# Side-chain replacements in a minibinder against a sigma factor sensor

The starting design is a helical minibinder of 71 residues that lays its second and third helices against its target, the sensor of an ECF-type sigma factor from Flavobacteriaceae.

Target sequence: MIMNRRLLIVFVFLMGINWFYAQRPAKDRIKALKVAYLTEQLSLTKEEAQQFWPVYNEHEDALEDIRKKERQQFGSRFEDMSNVSENEAAKMIDRYINLQAEKLEIENEFIKGLQGVIPSKKVIQLFRAENNFKKRLLQQYRKRQGGG

Starting design: SIAEVREALQKLFDEAKTPKARAAVLDAMFEVLEDALDSDDGDSDEIDEFIFEVVELADEVQEELEAAENQ

On binder helix 2, Phe30, Leu33 and Leu37 cover a target helix from Lys134 to Arg142, while binder Asp27, Glu34 and Asp38 form salt bridges along it. On binder helix 3, Ile51, Phe52 and Val55 meet a surface that includes target Ile30, Leu138 and Tyr141. Acidic side chains on either side pair with target Arg29, Arg67, Arg71, Lys134 and Arg144.

All structures and binding effects described here are computed predictions, and none has been measured. Each design is compared with the parent, the best design so far, and replacements always refer to the binder.

## Ala58Ser/Gln62Tyr

If we swap in Ala58Ser/Gln62Tyr, does the binder hold onto the target any differently?

Result: Yes, it is predicted to hold on better. Ala58 rests against target Gln145 and makes a backbone hydrogen bond to it. Ser58 makes its backbone bond to target Arg144 and adds hydrogen bonds to both residues. Tyr62 lies against Arg144, which Gln62 only grazed. Either replacement could explain the gain, and both pass into the new parent.

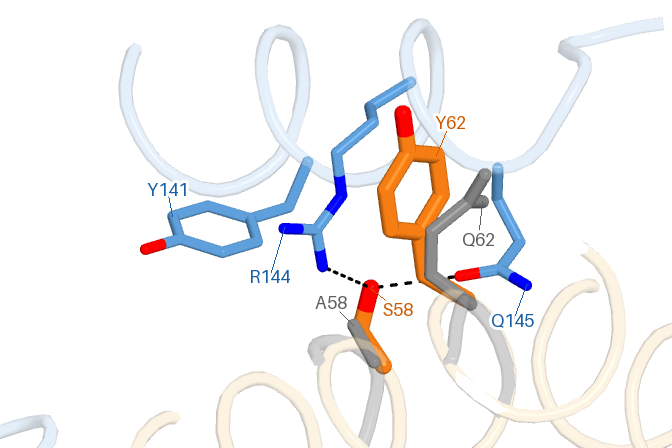
Ala58Ser/Gln62Tyr beside target Tyr141, Arg144 and Gln145, with old side chains in gray, new ones in orange and target residues in blue. Dashes in these pictures mark polar contacts in a single prediction; the text counts only contacts that most of the models share.

## Asp27Tyr/Glu56Phe

What's the verdict on Asp27Tyr/Glu56Phe?

Result: Unfavourable, with weaker predicted binding. On helix 2, Tyr27 trades a salt bridge to target Arg142 for a hydrogen bond and packing, and also touches target Gly147. Phe56 finds no lasting partner, where Glu56 brushed target Ala26. The added surface may not repay the lost charge pair. The parent stays.

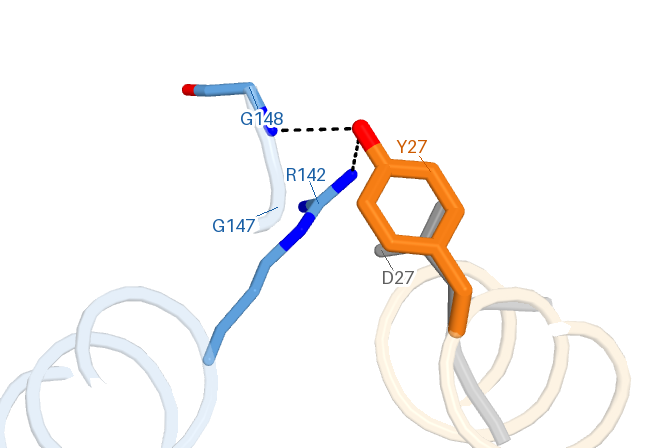
Asp27Tyr with target Arg142, Gly147 and Gly148.

## Asp43Val/Ile51Arg/Ser58Glu

What does Asp43Val/Ile51Arg/Ser58Glu do to target engagement?

Result: Much weaker engagement is predicted, and the complex cannot be modelled reliably. In the parent, loop residue Asp43 has no steady partner, Ile51 sits against target Lys134 and Leu138, and Ser58 bonds to target Arg144 and Gln145. An arginine beside Lys134 could be repelled, but no trustworthy contacts test that idea.

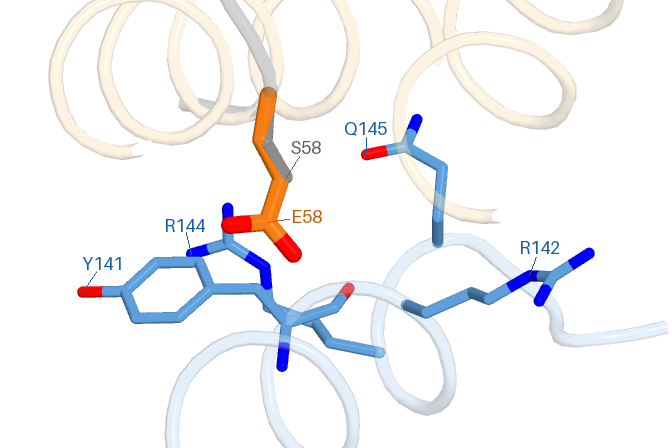
Ser58Glu laid onto the parent's pose, near target Tyr141, Arg144 and Gln145.

## Asp48Thr/Tyr62Leu/Leu65Ile

Say we put Asp48Thr/Tyr62Leu/Leu65Ile into the binder. Gain, loss, or no real change in binding?

Result: A large predicted loss. The binder's placement is uncertain, so only the old contacts offer clues. Threonine cannot keep Asp48's salt bridges to target Arg67 and Lys134, and Leu62 lacks the ring that lay against target Arg144. Leu65 only skimmed target Gln145.

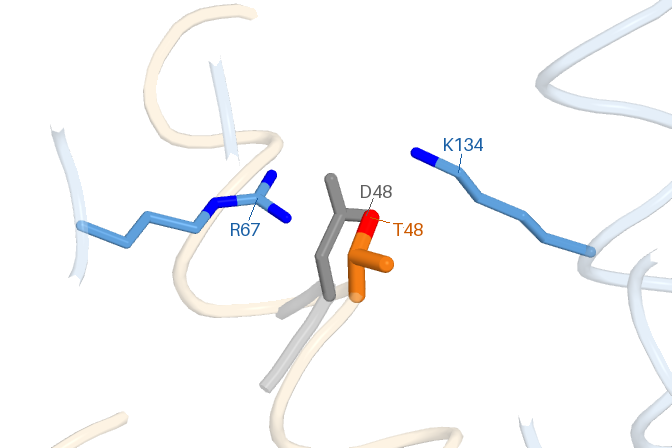
Asp48Thr laid onto the parent's pose, with target Arg67 and Lys134.

## Leu37Ser/Phe52Glu

Does Leu37Ser/Phe52Glu improve or worsen binding to the target?

Result: It worsens predicted binding. Leu37 spans target Lys134 and Lys135, whereas the short Ser37 reaches only Lys135. Glu52 still meets target Ile30, but puts a charge where a nonpolar ring was. Both changes plausibly reduce the hydrophobic surface buried.

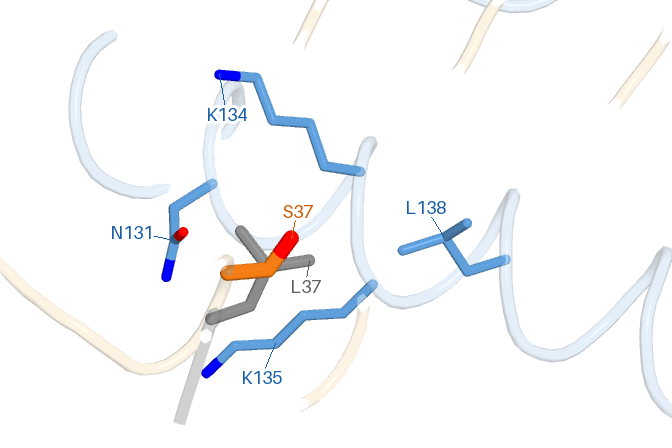
Leu37Ser among target Asn131, Lys134, Lys135 and Leu138.

## Leu37Gly/Asp38Asn/Asp45Ile/Tyr62Leu

With Leu37Gly/Asp38Asn/Asp45Ile/Tyr62Leu swapped in, does the binder's hold change?

Result: Yes, its modelled hold is far weaker. Gly37 gives up the packing against target Lys134 and Lys135, and Asn38 loses the Lys135 salt bridge. Ile45 exchanges salt bridges for packing against target Leu63, Arg67 and Lys103. Leu62 still touches target Arg144, but binder Ser58 loses its hydrogen bonds to that residue. The loosened end of helix 2 is one likely cause.

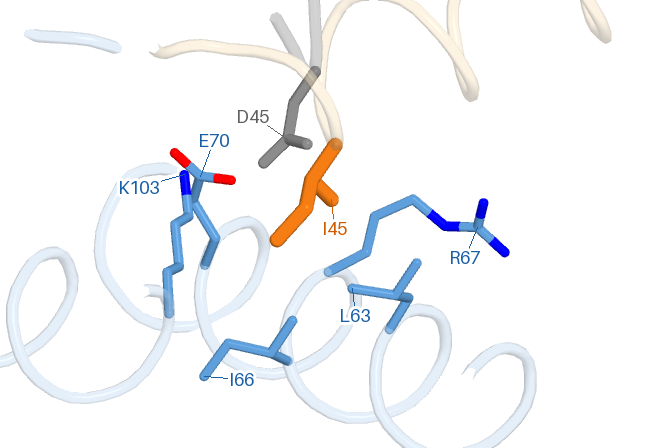
Asp45Ile with target Leu63, Arg67, Glu70 and Lys103.

## Leu26Ile/Glu34Asp/Asp38Ser

What's the verdict on Leu26Ile/Glu34Asp/Asp38Ser?

Result: Unfavourable, as computed binding weakens. Ile26 keeps the contact with target Gln145. Asp34 retains the salt bridge to target Arg142 but, one carbon shorter, no longer reaches target Leu138. Ser38 drops the bridge to target Lys135, and binder Asp27 loses its own to Arg142. Both length and charge may matter along this helix.

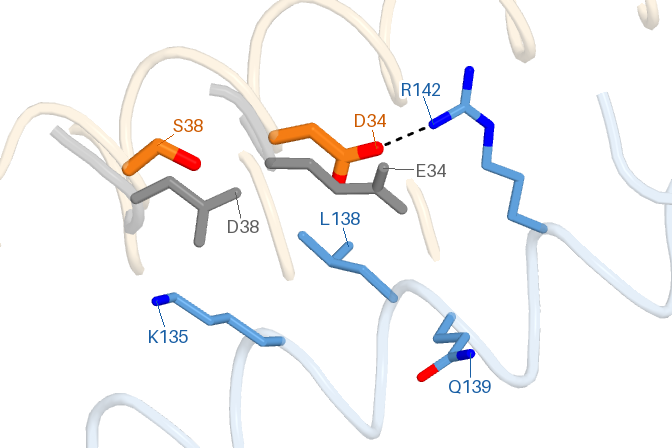
Glu34Asp/Asp38Ser facing target Lys135, Leu138 and Arg142.

## Ile51Trp/Phe52Gln/Ser58Tyr/Tyr62Glu

What consequence would you predict for target engagement from Ile51Trp/Phe52Gln/Ser58Tyr/Tyr62Glu?

Result: Much weaker engagement is expected. Trp51 keeps isoleucine's partners and adds target Phe133 and Leu137, while Glu62 swaps packing for a salt bridge to target Arg144. However, Gln52 leaves target Ile30, Tyr58 replaces serine's hydrogen bonds with packing, and binder Phe30 loses target Tyr141. The bulky rings may shift the whole interface, so that new contacts come at the expense of established ones.

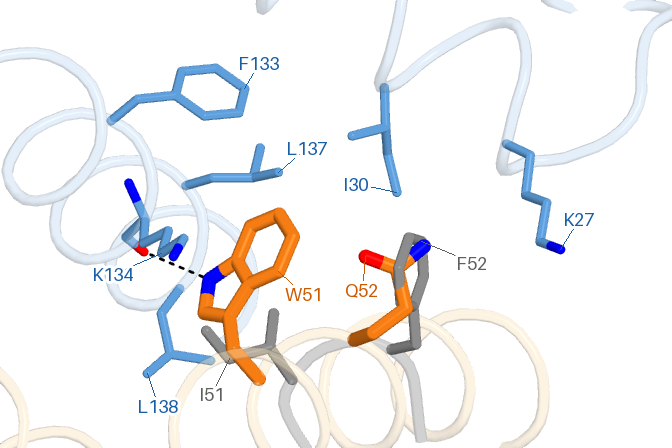
Ile51Trp/Phe52Gln with target Lys27, Ile30, Phe133, Lys134, Leu137 and Leu138.

## Phe30Leu/Ser58Ala/Tyr62Ile

Suppose the binder carries Phe30Leu/Ser58Ala/Tyr62Ile. Gain, loss, or no real change?

Result: A large loss in predicted binding. Leu30 keeps target Leu138 and Arg142 but misses Tyr141. Ala58 and Ile62 both pick up that tyrosine, yet the hydrogen bonds from position 58 to target Arg144 and Gln145 disappear, and binder Phe52 slips off target Ile30. The new packing seems a poor substitute for the rings and the hydroxyl.

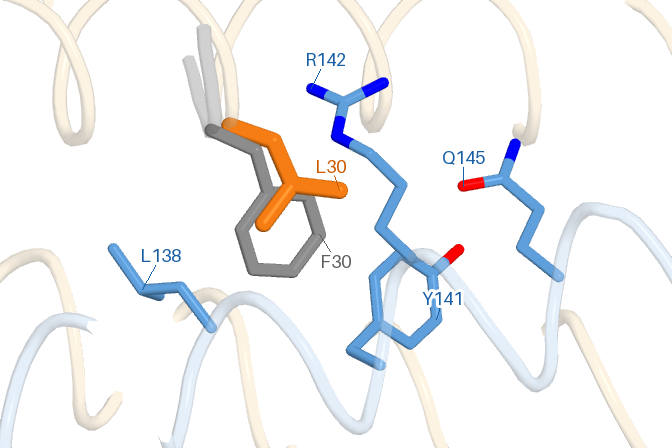
Phe30Leu against target Leu138, Tyr141, Arg142 and Gln145.

## Leu26Phe/Asp48Asn

Can you tell whether Leu26Phe/Asp48Asn improves or worsens binding?

Result: It greatly worsens computed binding. Phe26 loses leucine's contact with target Gln145. Asn48 has nearly aspartate's shape without its charge, so salt bridges to target Arg67 and Lys134 give way to a hydrogen bond with Lys134. Together with the Asp48Thr design, this suggests that charge matters here, although neither design isolates it.

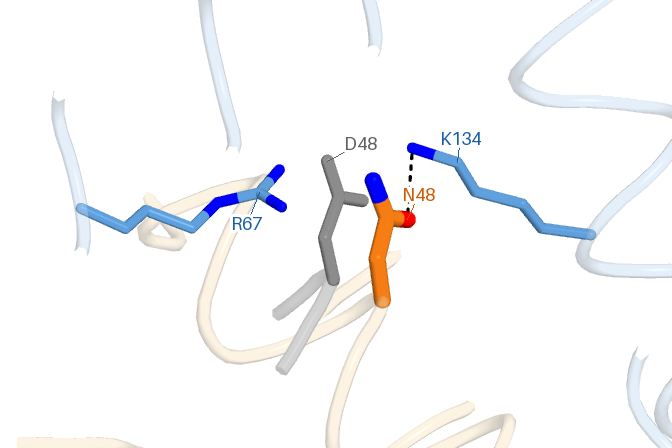
Asp48Asn beside target Arg67 and Lys134.

## Phe30Tyr/Tyr62Arg

If we swap in Phe30Tyr/Tyr62Arg, does the binder hold on any differently?

Result: Yes, it is predicted to hold less well. Tyr30 preserves the ring's packing and adds hydrogen bonds to the backbone of target Tyr141 and Arg142. Arg62 puts a positive charge near target Arg144, where tyrosine had packed, and binder Ser58 loses its bonds to Arg144. Repulsion may outweigh whatever the new hydroxyl offers.

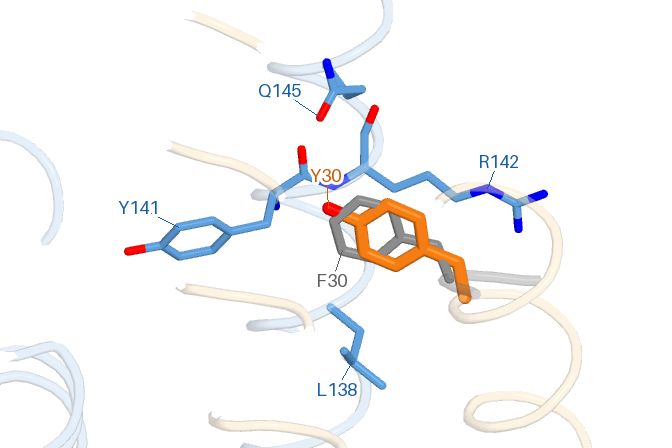
Phe30Tyr with target Leu138, Tyr141 and Arg142.

## Glu34Met/Leu37Glu

What's the verdict on Glu34Met/Leu37Glu?

Result: Strongly unfavourable, with much weaker predicted binding. Met34 stays against target Leu138 but cannot form the salt bridge to target Arg142. Glu37 touches target Lys134 and Lys135, as leucine did, without bridging to either. Lysine has a long nonpolar stem, which may be why leucine suits this position better than an opposite charge.

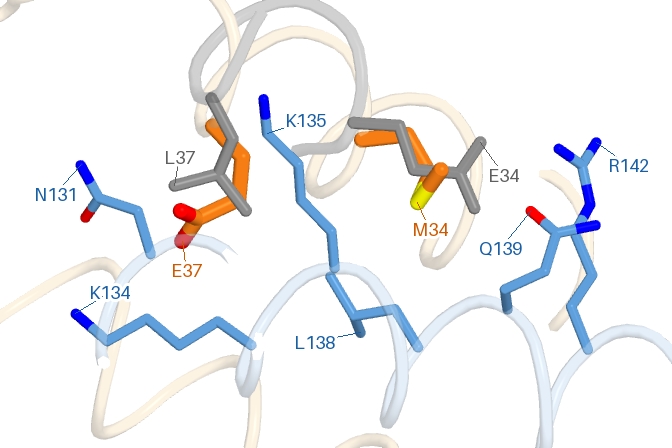
Glu34Met/Leu37Glu along target Lys134, Lys135, Leu138 and Arg142.

## Glu53Asp/Glu63Ala

How should Glu53Asp/Glu63Ala affect target engagement?

Result: Predicted engagement is about the same. Neither of these helix 3 positions holds a steady contact before or after replacement, which probably explains the tolerance. The parent is kept.

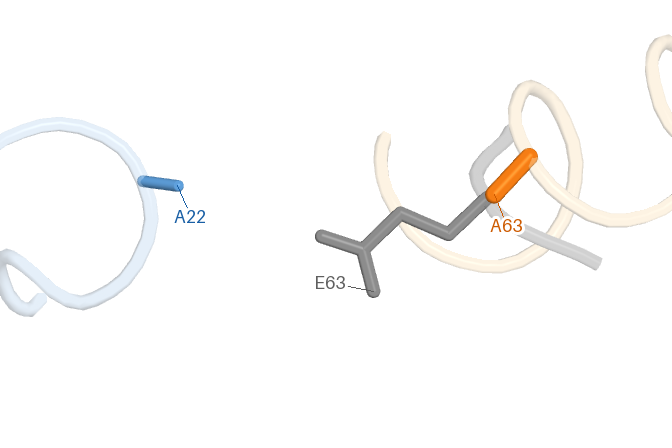
Glu63Ala shown with target Ala22.

## Asp27Glu/Asp45Val/Phe52Ile/Glu53Asp

Say we introduce Asp27Glu/Asp45Val/Phe52Ile/Glu53Asp. Gain, loss, or no real change in binding?

Result: A predicted gain. The longer Glu27 keeps the salt bridge to target Arg142 and adds packing. Val45 gives up bridges to target Arg67 and Lys103, but rests against target Leu63 and Arg67 and removes a negative charge near target Glu70. Ile52 touches target Ile30 more lightly than phenylalanine did, and Asp53 remains free. Positions 27 and 45 offer plausible explanations, though neither is tested alone. All four replacements enter the new parent.

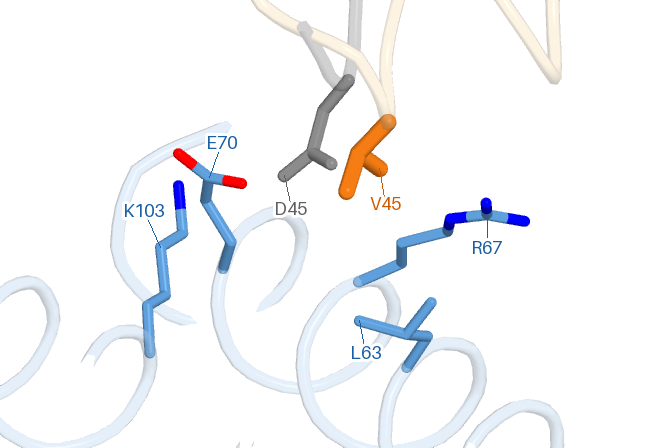
Asp45Val among target Leu63, Arg67, Glu70 and Lys103.

## Phe30Leu/Leu37Ser

Does Phe30Leu/Leu37Ser improve or worsen binding?

Result: It sharply worsens modelled binding. Leu30 loses target Leu138 and Gln145, and Ser37 only grazes the target lysines that leucine covered. Binder Ile51 also comes away from Leu138. Both replacements appeared in earlier losing designs, supporting the inference that this patch needs large nonpolar side chains.

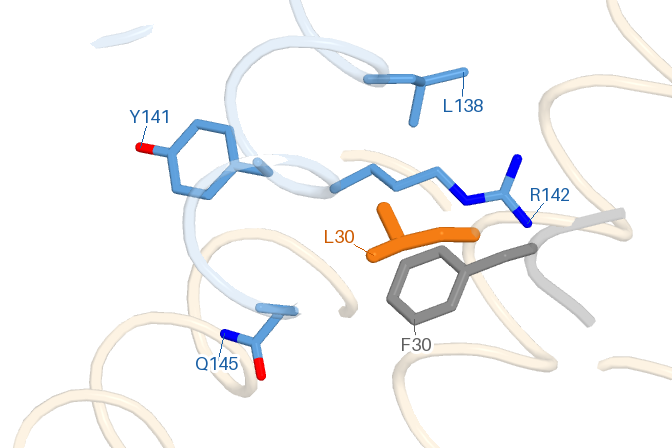
Phe30Leu near target Leu138, Tyr141, Arg142 and Gln145.

## Ala3Glu/Glu34Phe

Does swapping in Ala3Glu/Glu34Phe change the binder's hold on the target?

Result: Yes, the predicted hold weakens. On helix 1, Glu3 gains a salt bridge to target Arg67, where alanine had no partner. Phe34 keeps the packing against target Leu138 and Arg142 and adds Gln139, but forfeits the Arg142 salt bridge. That loss may outweigh the new contacts.

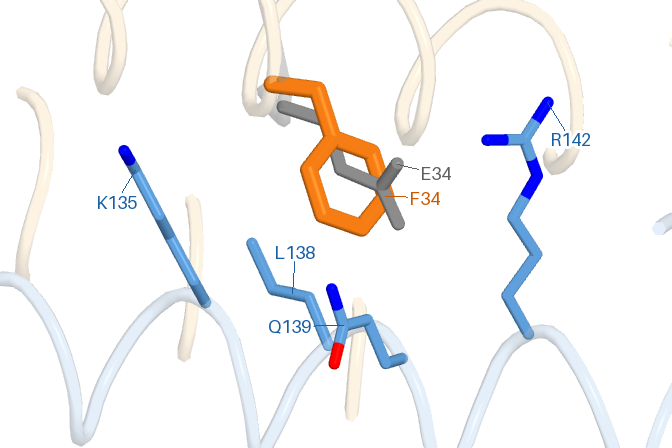
Glu34Phe beside target Leu138, Gln139 and Arg142.

## Glu31Ala/Tyr62Ile

What's the verdict on Glu31Ala/Tyr62Ile?

Result: Very unfavourable for predicted binding, and no dependable bound structure emerges. In the parent, Glu31 only brushes target Arg142, while Tyr62 lies against target Arg144. Losing the ring or the nearby negative charge could matter, but the contacts cannot settle the cause.

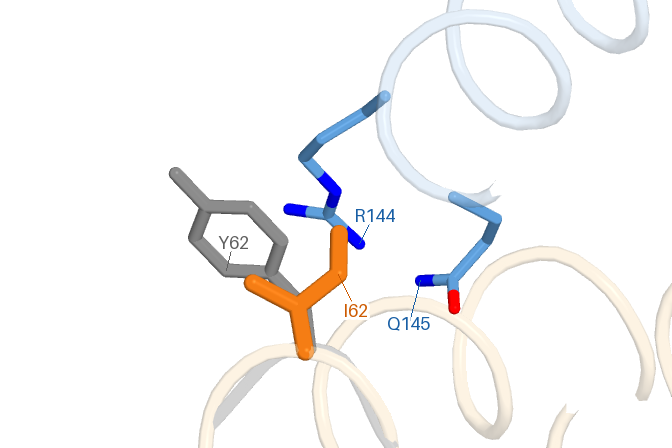
Tyr62Ile laid onto the parent's pose, with target Arg144 and Gln145.

## Ala3Glu/Ser44Pro/Glu46Asp

What follows for target engagement from Ala3Glu/Ser44Pro/Glu46Asp?

Result: Stronger engagement is predicted. None of the old side chains has a steady target contact, whereas Glu3 and Asp46 each form salt bridges with target Arg67 and Arg71. Binder Glu49 lets go of Arg67. Pro44 scarcely meets target Lys134, but may steady the start of helix 3, a place where proline often fits. The individual contributions are unresolved, and this design becomes the parent.

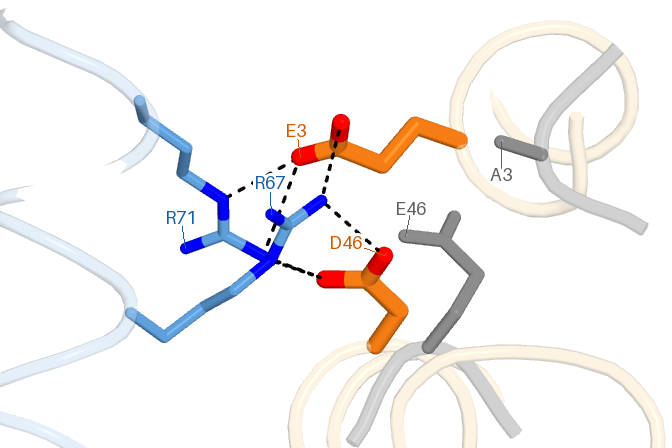
Ala3Glu/Glu46Asp facing target Arg67 and Arg71.

## Glu34Leu/Pro44Glu/Asp46Gln/Val55Trp

Say we build in Glu34Leu/Pro44Glu/Asp46Gln/Val55Trp. Gain, loss, or no real change?

Result: A large loss in computed binding. Leu34 loses the salt bridge to target Arg142, and Gln46 trades those to target Arg67 and Arg71 for a hydrogen bond to target Glu70. Glu44 pairs with target Lys134 but sits near the like charges of target Glu107 and Glu130. Compared with valine, Trp55 gains target Leu137 and loses Ala26. Poorer charge matching is a likely contributor.

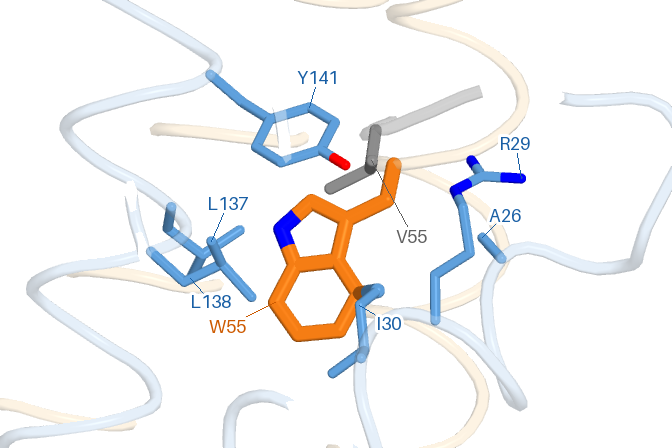
Val55Trp among target Ala26, Ile30, Leu137 and Tyr141.

## The final design

The best design overall is the parent produced by Ala3Glu/Ser44Pro/Glu46Asp, which also carries Ala58Ser/Gln62Tyr and Asp27Glu/Asp45Val/Phe52Ile/Glu53Asp. It is predicted to bind far better than the starting design, and its interface is modelled with confidence.

Final sequence: SIEEVREALQKLFDEAKTPKARAAVLEAMFEVLEDALDSDDGDPVDIDEFIIDVVELSDEVYEELEAAENQ

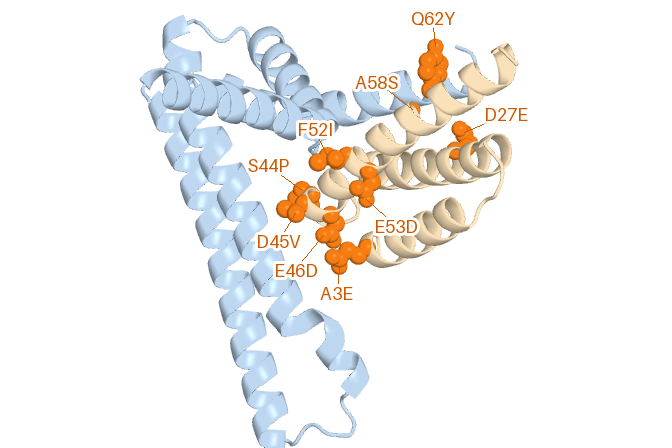
The final complex, with the target in pale blue, the binder in pale orange and side chains that differ from the start as orange spheres.

## What this target wants from a binder

Every design changes several residues, so preferences at single positions are inferences.

The predictions favour a nonpolar centre. Binder Phe30, Leu33, Leu37 and Ile51 cover target Leu138, Tyr141 and the neighbouring lysines, while binder Ile52 and Val55 cover target Ile30. Further out, binder Val45 meets target Leu63, and binder Leu26 meets target Gln145.

Around that centre, they favour acidic side chains. Binder Glu27, Glu31 and Glu34 pair with target Arg142, Asp38 with target Lys135, Asp48 with target Lys134, and Asp59 with target Arg29 and Arg144. Binder Glu3, Asp46 and Glu49 gather at target Arg67 and Arg71. Near target Arg144 and Gln145, the preferred binder residues are a small, hydrogen-bonding serine at 58 and a tyrosine at 62.

Designs are predicted to fare worse when they shrink Phe30, make position 37 small or polar, shorten Glu34, remove the charge at 27, 34, 38 or 48, put bulky side chains at 51, 55 or 58, or replace Tyr62. New contacts seldom appear to compensate for disturbing the nonpolar centre or the salt bridges beside it.